# Side-chain choices in a minibinder against a RES family NAD+ phosphorylase

The target was a RES family NAD+ phosphorylase from Catalimonadaceae.

Target sequence: MYIYRLCKAQFTALDGYGAFLYGGRWNLPGKAVVYTAENRALAALEFLVGVEHHRQLGELTMLTIEVPDNVKKETIGIKNLPDGWWEFPAPQSVARLGEAWLEKGKFCVLKVPSVHIPDEYNYLINPRHPDFGKISVAEQKPFGFDHRLMR

Starting minibinder: HITEAELAEKSRFDLVFSKEQKAWLKENAPRLYRALRRLGKTMRKFYRAYLELGPGDPETRRLQRRMRRDIQELAAALAEYIAAMQ

Predicted structure:
């Protein structure tokens, strides 16, 4: 399957370093997690609403990431999420669900509903899982808000 | 749990576009440009209200609902923008 991540052009590694430093909705600081989206528009949306990382955009690239079928995923369905999981700022109860996935270490990928578009999904990758080596960047394309994308 | 310092940072949210990027977006993707500006304004107001009034305050709740609507408009504008690039 293909999943997507918009990032600054100088920081294209799938190392989960931003989530390690600042945490995310599904992880506490101190855990490396790669946040991806099921489509390019959702990836761009997630990037733009992430305040600490986007004050000055600079040069951006859209990563197309291939996850082979033999990489198994854990899924959290919307009916199994705590009340208020969608709130801003993110409730810690949601981060604890992601921490449980990391602590189990059984699945390289966690599939979760997007907080912004609940019928769409985010795919979280544990870069320290043994199956991470099977995941690859299939494509990198410049992304931006200027004439360079119209060419 | 978000810290007070993180809340203060989010209350100063701003997407910094160059002068050239703003001009290009206004001309070539006006829906996207307007959605970005609107969300930026609402997001700053929401996090300021959260910090100053608390999460339970009616104004904070109103701003959260508005912020979610603005995110939905930005999503639609991004989908349109990206489709035009392909």
């Amino acid at each position: 399957m293909y999943i997507y991540r918009l990032c600054k052009a100088q920081f294209t590694a799938l190392d989960g370093y931003g989530a390690f430093l600042y945490g995310g909705r599904w992880n506490l600081p101190g855990k490396a997690v790669v946040y991806t989206a099921e489509n390019r528009a959702l990836a761009a949306l997630e990037f733009l609403v992430g305040v600490e990382h986007h004050r000055q955009l600079g040069e951006l690239t859209m990563l197309t990431i291939e996850v082979p079928d033999n990489v198994k995923k854990e899924t959290i369905g919307i009916k199994n999420l705590p009340d208020g999981w969608w709130e801003f700022p993110a409730p810690q109860s949601v981060a604890r669900l992601g921490e449980a996935w990391l602590e189990k270490g059984k699945f390289c990928v966690l599939k979760v509903p997007s907080v912004h578009i609940p019928d769409e999904y985010n795919y979280l990758i544990n870069p320290r899982h043994p199956d991470f080596g099977k995941i690859s960047v299939a494509e990198q394309k410049p992304f931006g808000f200027d004439h360079r994308l119209m060419r | 749990h978000i810290t007070e310092a993180e809340l203060a940072e989010k209350s100063r949210f701003d997407l910094v576009f160059s002068k050239e990027q703003k001009a290009w977006l206004k001309e070539n993707a006006p829906r996207l440009y307007r959605a970005l500006r609107r969300l930026g304004k609402t997001m700053r107001k929401f996090y300021r209200a959260y910090l100053e009034l608390g999460p339970g305050d009616p104004e904070t709740r109103r701003l959260q609902r508005r912020m979610r609507r603005d995110i939905q408009e930005l999503a639609a504008a991004l989908a349109e923008y990206i489709a035009a690039m392909q």

All structures and binding effects were predicted by computer, and none was measured.

## The target's Trp86–Pro89 loop

Swapped into the starting design, which served as the first template, Phe13Ile, Met43Leu and Arg68His impaired predicted binding. His68 still lay against target Trp86, but positions 13 and 43 lost their faint contacts, and binder Gln72 lost its hydrogen bond to the backbone of target His116. Those losses may have outweighed the contacts gained elsewhere.

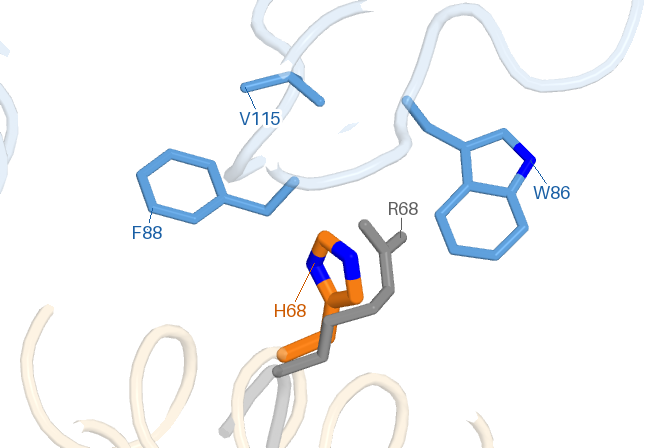
Arg68His beside target Trp86, Phe88 and Val115, with the old side chain gray, the new one orange and target residues blue. These views use one predicted model apiece and draw its polar contacts as dashes; the discussion ignores those that don't recur across predictions.

The variant with Leu25Glu, Met43Tyr and Tyr50Phe was predicted to perform far worse than the template. Phe50 kept the contact with target Pro89, but Glu25 only grazed target Phe145, where leucine had packed, and the binder shifted. A carboxylate is a poor partner for a phenyl ring, making Leu25Glu a plausible culprit.

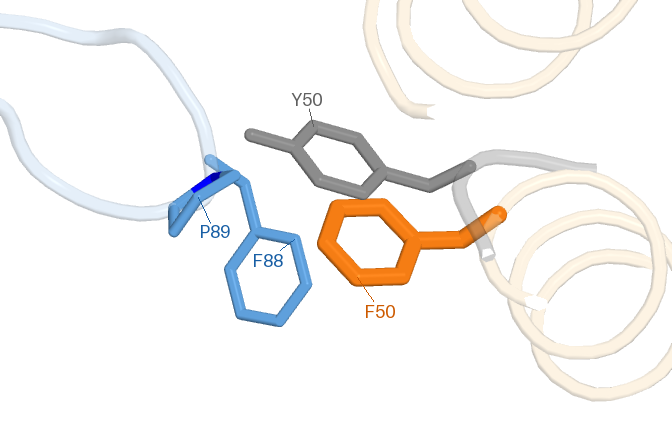
Tyr50Phe beside target Phe88 and Pro89.

Leu32Ala, Tyr50Glu and Arg68Met rendered the binder far less potent in the prediction. Ala32 no longer reached target Phe145, and Glu50 largely gave up tyrosine's packing against target Pro89. Met68 moved from target Trp86 to Phe88 and His116, apparently without making up for the lost nonpolar contact.

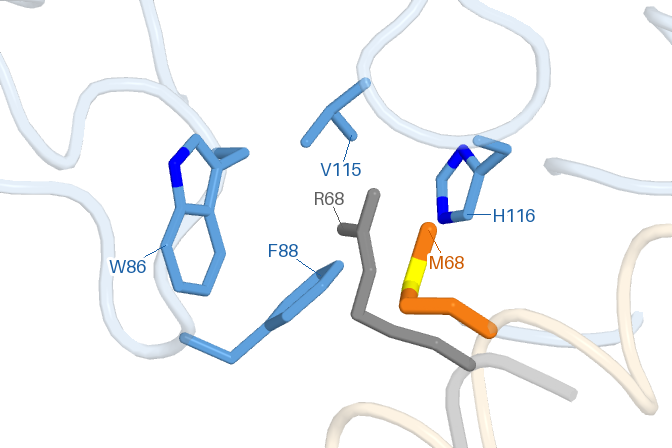
Arg68Met among target Trp86, Phe88, Val115 and His116.

## Around target Phe145 and Leu45

Introducing Ile2Met, Glu6Asp, Phe17Ala and Tyr81Lys severely impaired modelled binding. Binder Phe17 and Tyr81 had both pressed against target Phe145, and Tyr81 had also hydrogen-bonded to the backbone of target Gly144. Neither replacement kept these interactions, and binder Trp24 lost that phenylalanine too, suggesting that an aromatic cluster had come apart.

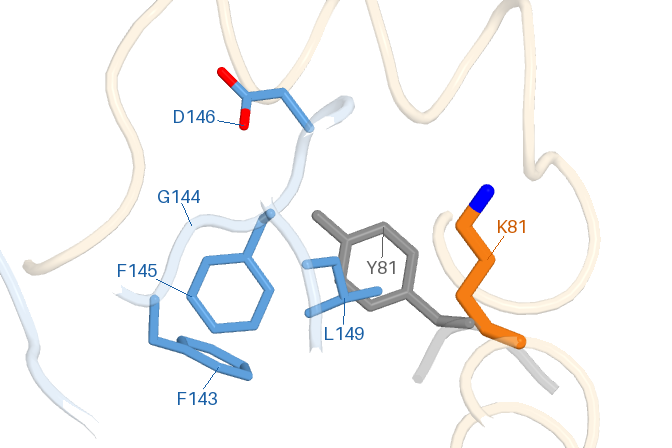
Tyr81Lys with target Phe143, Gly144 and Phe145.

The form carrying Ile2Val, Phe13Trp, Gln21Arg and Leu78Phe was computed to bind far worse than the template. Binder Leu78 had nestled among target Ala44, Leu45 and Leu48, whereas phenylalanine kept only Leu45. The binder moved, and its Trp24 and Leu25 came off target Phe145, perhaps because the ring was too bulky for position 78.

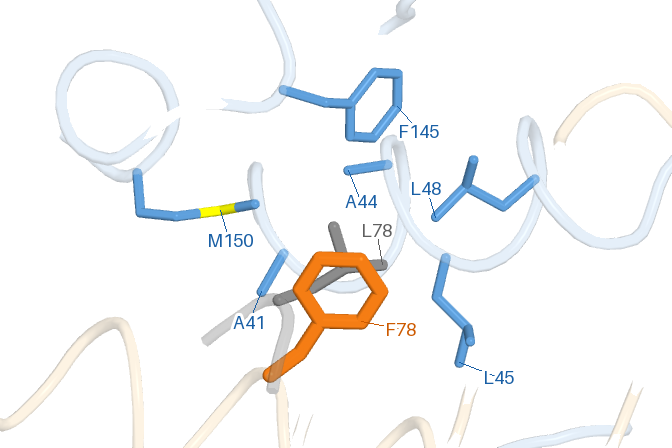
Leu78Phe with target Ala44, Leu45, Leu48 and Phe145.

Trp24Tyr, Leu74Asn and Ala75Gly made the binder more potent in the prediction, and this variant became the template. Tyr24 covered the same target residues as tryptophan: Phe145, Asp146, His147 and Met150. Asn74 and Gly75 had less contact with target Leu45 than their predecessors, while binder Gln72 traded its hydrogen bond to target His116 for packing against target Pro118. These contacts did not readily explain the gain.

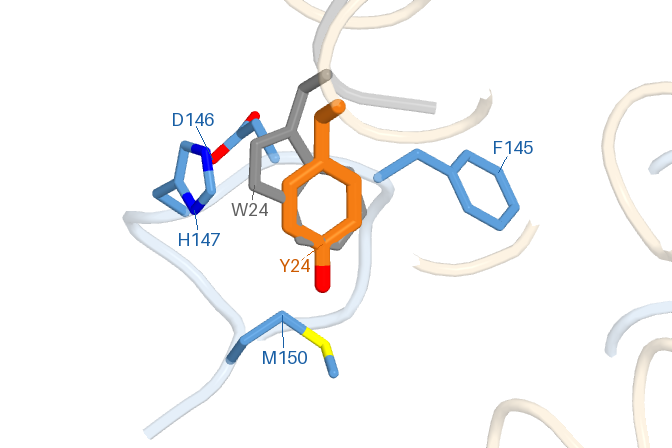
Trp24Tyr against target Phe145, Asp146, His147 and Met150.

Swapped into the new template, Gln21Phe, Gln72Ile and Ile82Val sharply weakened predicted binding. Phe21 gained packing against target Leu48 and Phe145, but Ile72 let go of target Ile117 and Pro118. Val82 left target Arg40, Ala41 and Phe143 for Leu149 as the binder repositioned. The added hydrophobic contact apparently could not offset the loss of established ones.

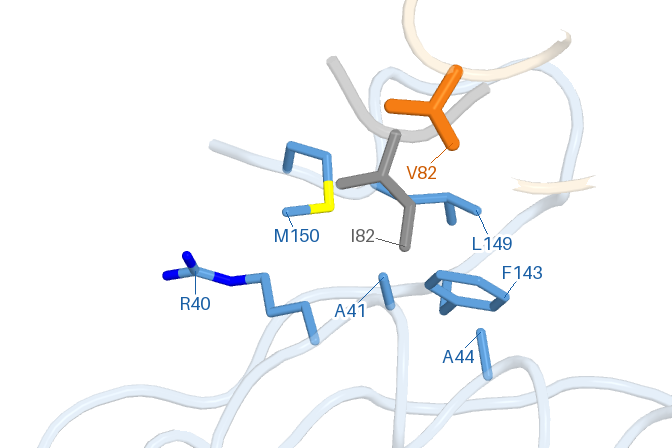
Ile82Val with target Arg40, Ala41, Phe143 and Leu149.

The Lys10Ala, Leu15Met and Ile82Tyr variant fared far worse than the template in the modelling. Tyr82 retained isoleucine's partners, but Ala10 lost target Val51, and binder Ile2, Gln64 and Gln72 lost interactions with target Pro89, Phe88 and Pro118, respectively. Keeping the same neighbours at one site did not guarantee the fit elsewhere.

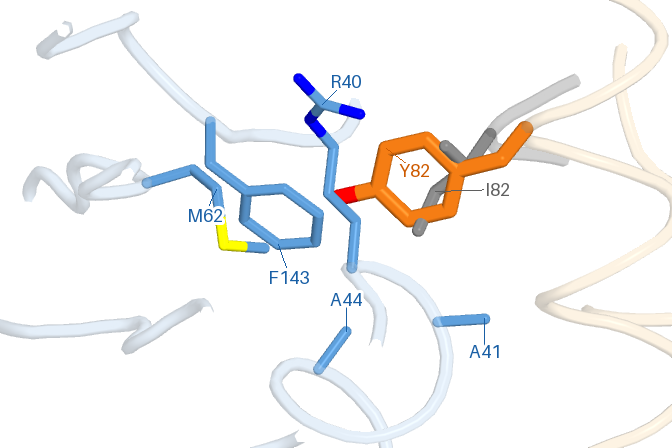
Ile82Tyr beside target Arg40, Ala41 and Phe143.

Ile2Pro, Asp14Gln, Phe46Tyr and Leu78Tyr left the binder with far lower predicted potency. No reliable bound arrangement emerged, so only the old contacts offered clues. Binder Phe46 had rested on target Phe88, and binder Leu78 on the helix bearing target Leu45. Like phenylalanine earlier, tyrosine may have been too large at position 78.

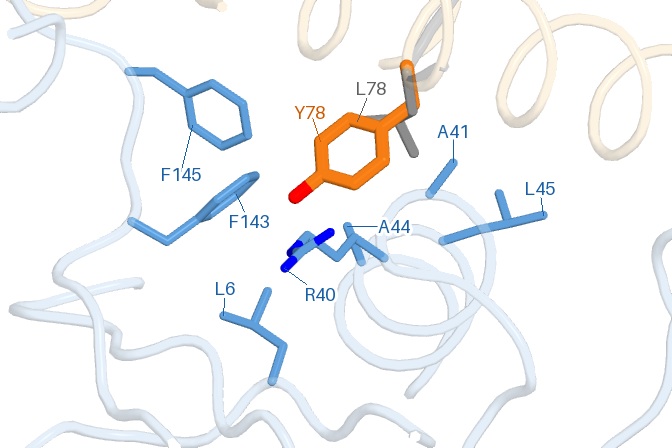
Leu78Tyr, with the variant overlaid on the template's pose, near target Ala41, Ala44, Leu45 and Phe145.

Placed in the template, Leu15Lys, Arg68His, Ala79Leu and Tyr81Phe greatly impaired computed binding. The binder could not be placed with confidence. Phe81 lacked the hydroxyl for bonding to target Gly144, and Leu79 added bulk where alanine had just brushed target Ala41. Either could have mattered, as could replacing the arginine against target Trp86.

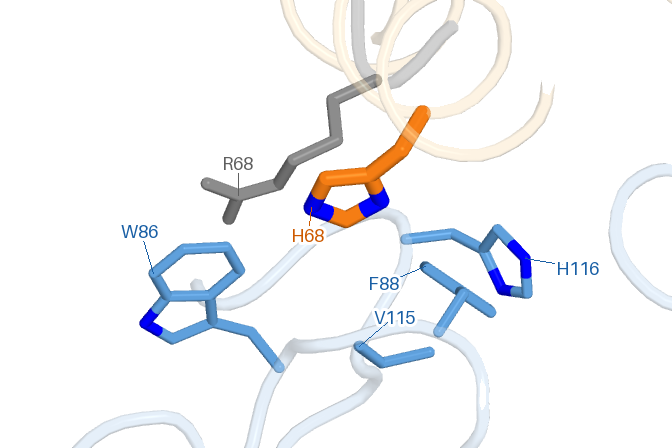
Arg68His with target Trp86, Phe88, Val115 and His116.

With Leu15Ile, Tyr47Phe and Tyr81Met, the binder was expected to perform far worse than the template. Its position on the target was again uncertain. Binder Leu15 and Tyr47 had made only glancing contacts, so the likeliest cause was losing Tyr81, which had bonded to target Gly144 and packed against target Phe145 and Met150.

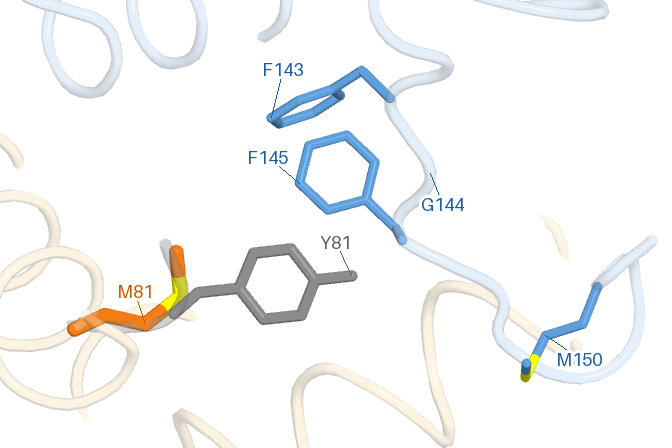
Tyr81Met with target Gly144, Phe145 and Met150.

Tyr24Arg, Arg61His and Leu78Asn rendered the modelled binder far less potent. No dependable complex was obtained. Binder Tyr24 had covered the patch around target Phe145, and binder Leu78 the one around target Leu45, so charged or polar replacements probably suited these largely nonpolar surfaces poorly.

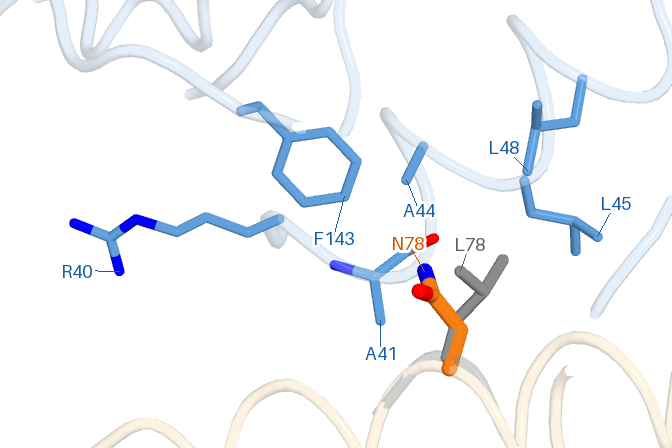
Leu78Asn, with the variant overlaid on the template's pose, near target Ala44, Leu45 and Leu48.

Adding His1Gln, Phe13Tyr, Phe46Arg and Tyr81Arg to the template strongly reduced predicted binding. The bound geometry was unresolved. Arginines replaced the rings that had met target Phe88 and Phe145, plausibly costing nonpolar packing at both sites, while the effect on binder Phe13's contacts with target Val51 and His54 was unknown.

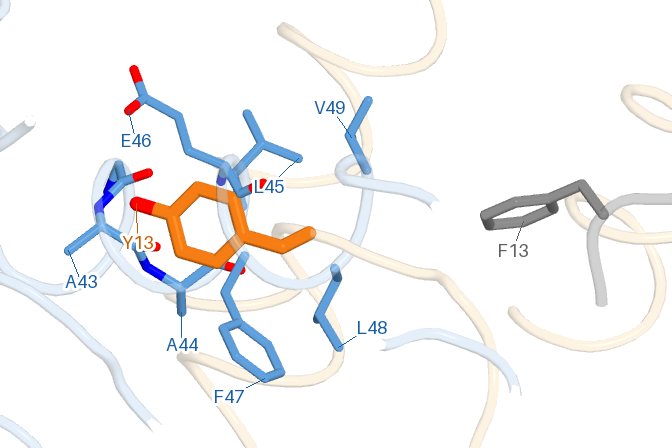
Phe13Tyr, with the variant overlaid on the template's pose, near target Leu45, Leu48 and Val49.

## Target Leu48, the His53–Leu57 loop and nearby surfaces

The variant combining Arg12Trp, Gln64Met, Gln72Arg and Asn74Leu was predicted to perform better than the template, and replaced it. Trp12 settled against target Leu48, where arginine had made no lasting contact, and the restored Leu74 regained its packing with target Leu45. Met64 lay against target Phe88 instead of bonding to its backbone, and Arg72 kept target Ile117.

Meanwhile, binder Ile2 left target Pro89 for His53 and His54, forming a backbone hydrogen bond with that His53. Better coverage of nonpolar surface was a reasonable explanation for the gain, although no mutation was tested alone.

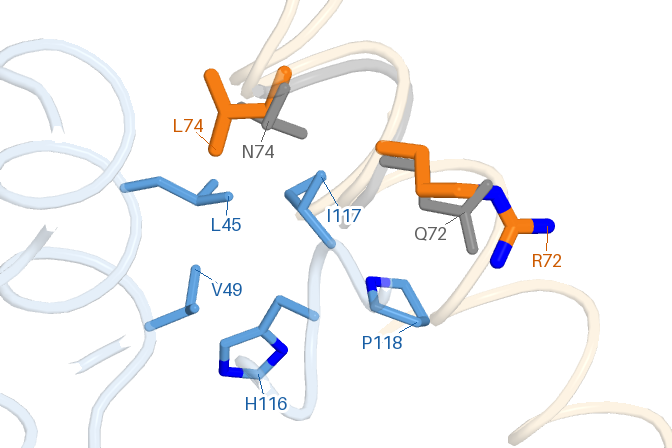
Gln72Arg and Asn74Leu with target Leu45, His116, Ile117 and Pro118.

Val16Ile, Tyr50Lys and Met64Gln rendered the binder neither more nor less potent in the prediction, so the template stayed. Ile16 lost valine's backbone hydrogen bond to target Leu57 but spread across target His54, Arg55 and Leu57. That may have balanced the looser hold of Lys50 and Gln64 on target Phe88.

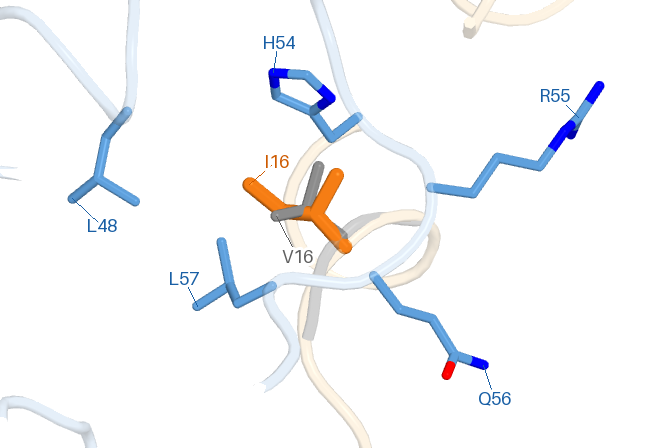
Val16Ile beside target His54, Arg55, Gln56 and Leu57.

Swapped into the template, Leu15Lys, Phe17Ile and Gln86Met impaired modelled binding. Positions 15 and 86 remained marginal, while Ile17 kept target Leu57 and Phe145 but lost Leu48, which the larger ring had also reached. Binder Ile2 lost its hydrogen bond to target His53, and binder Leu7 its packing there, which may have added to the cost.

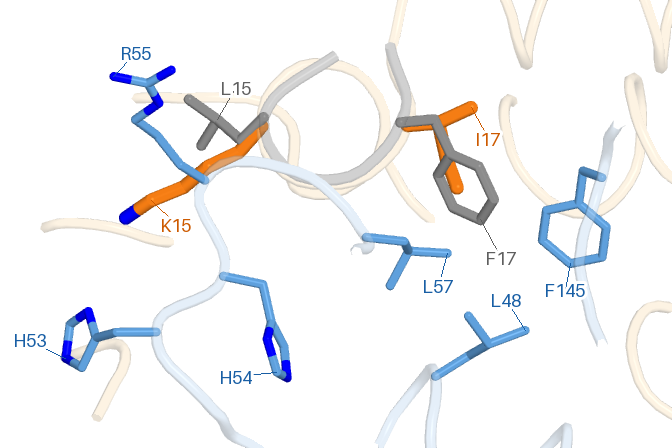
Phe17Ile and Leu15Lys with target Leu48, His54, Leu57 and Phe145.

The Ile2Glu, Leu15His and Met85Phe form was predicted to bind far worse than the template. Glu2 kept none of isoleucine's contacts with target His53, His54 and Arg55, and Phe85 lost methionine's packing with target Phe143 and Met150. The binder shifted, and its Glu6 lost a salt bridge to target Arg55. Both ends of the chain seemed to have loosened.

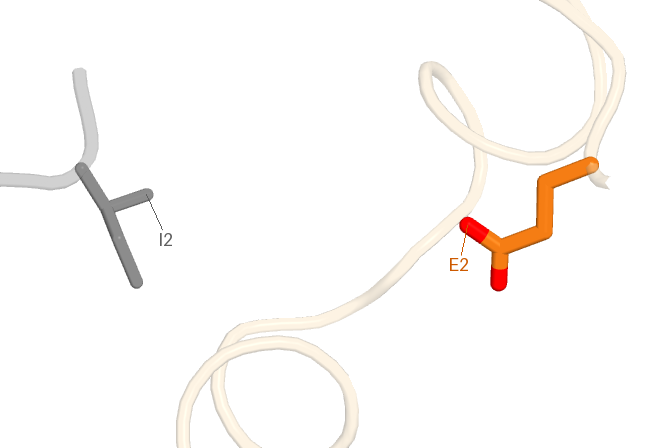
Ile2Glu, with the template overlaid on the variant's pose and no target residue near enough to draw.

## The whole interface

The best design carried Arg12Trp, Trp24Tyr, Gln64Met, Gln72Arg and Ala75Gly, with position 74 back at leucine. It was predicted to bind far better than the starting design, through a confidently modelled interface.

Final sequence: HITEAELAEKSWFDLVFSKEQKAYLKENAPRLYRALRRLGKTMRKFYRAYLELGPGDPETRRLMRRMRRDIRELGAALAEYIAAMQ

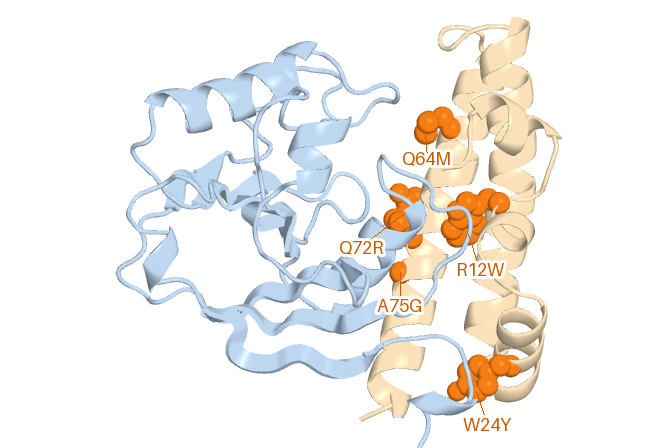
The final complex, with the target pale blue, the binder pale orange and side chains that differ from the start as orange spheres.

Because mutations always came in groups, preferences at single positions were inferences. The predictions favored enclosing target Phe145 with aromatic and aliphatic side chains: binder Phe17, Tyr24, Leu25, Leu32 and Tyr81, the last also bonding to target Gly144. Every variant that replaced Tyr81 or Leu78 fared far worse. Along the target helix from Arg40 to Val49, the favored binder had aliphatic Ile71, Leu74, Leu78 and Ile82, joined by the large ring of Trp12.

At the edges, the predictions favored binder Phe46, Tyr47, Tyr50 and Met64 around target Phe88, though positions 50 and 64 tolerated some change. Binder Arg68 lay against target Trp86, while nonpolar Ile2 and Val16 and acidic Glu6 held the target's His53–Leu57 loop. The changes to avoid, by these predictions, were charged or much smaller side chains around target Phe145, rings or polar groups at binder position 78, and a change of size at binder position 82.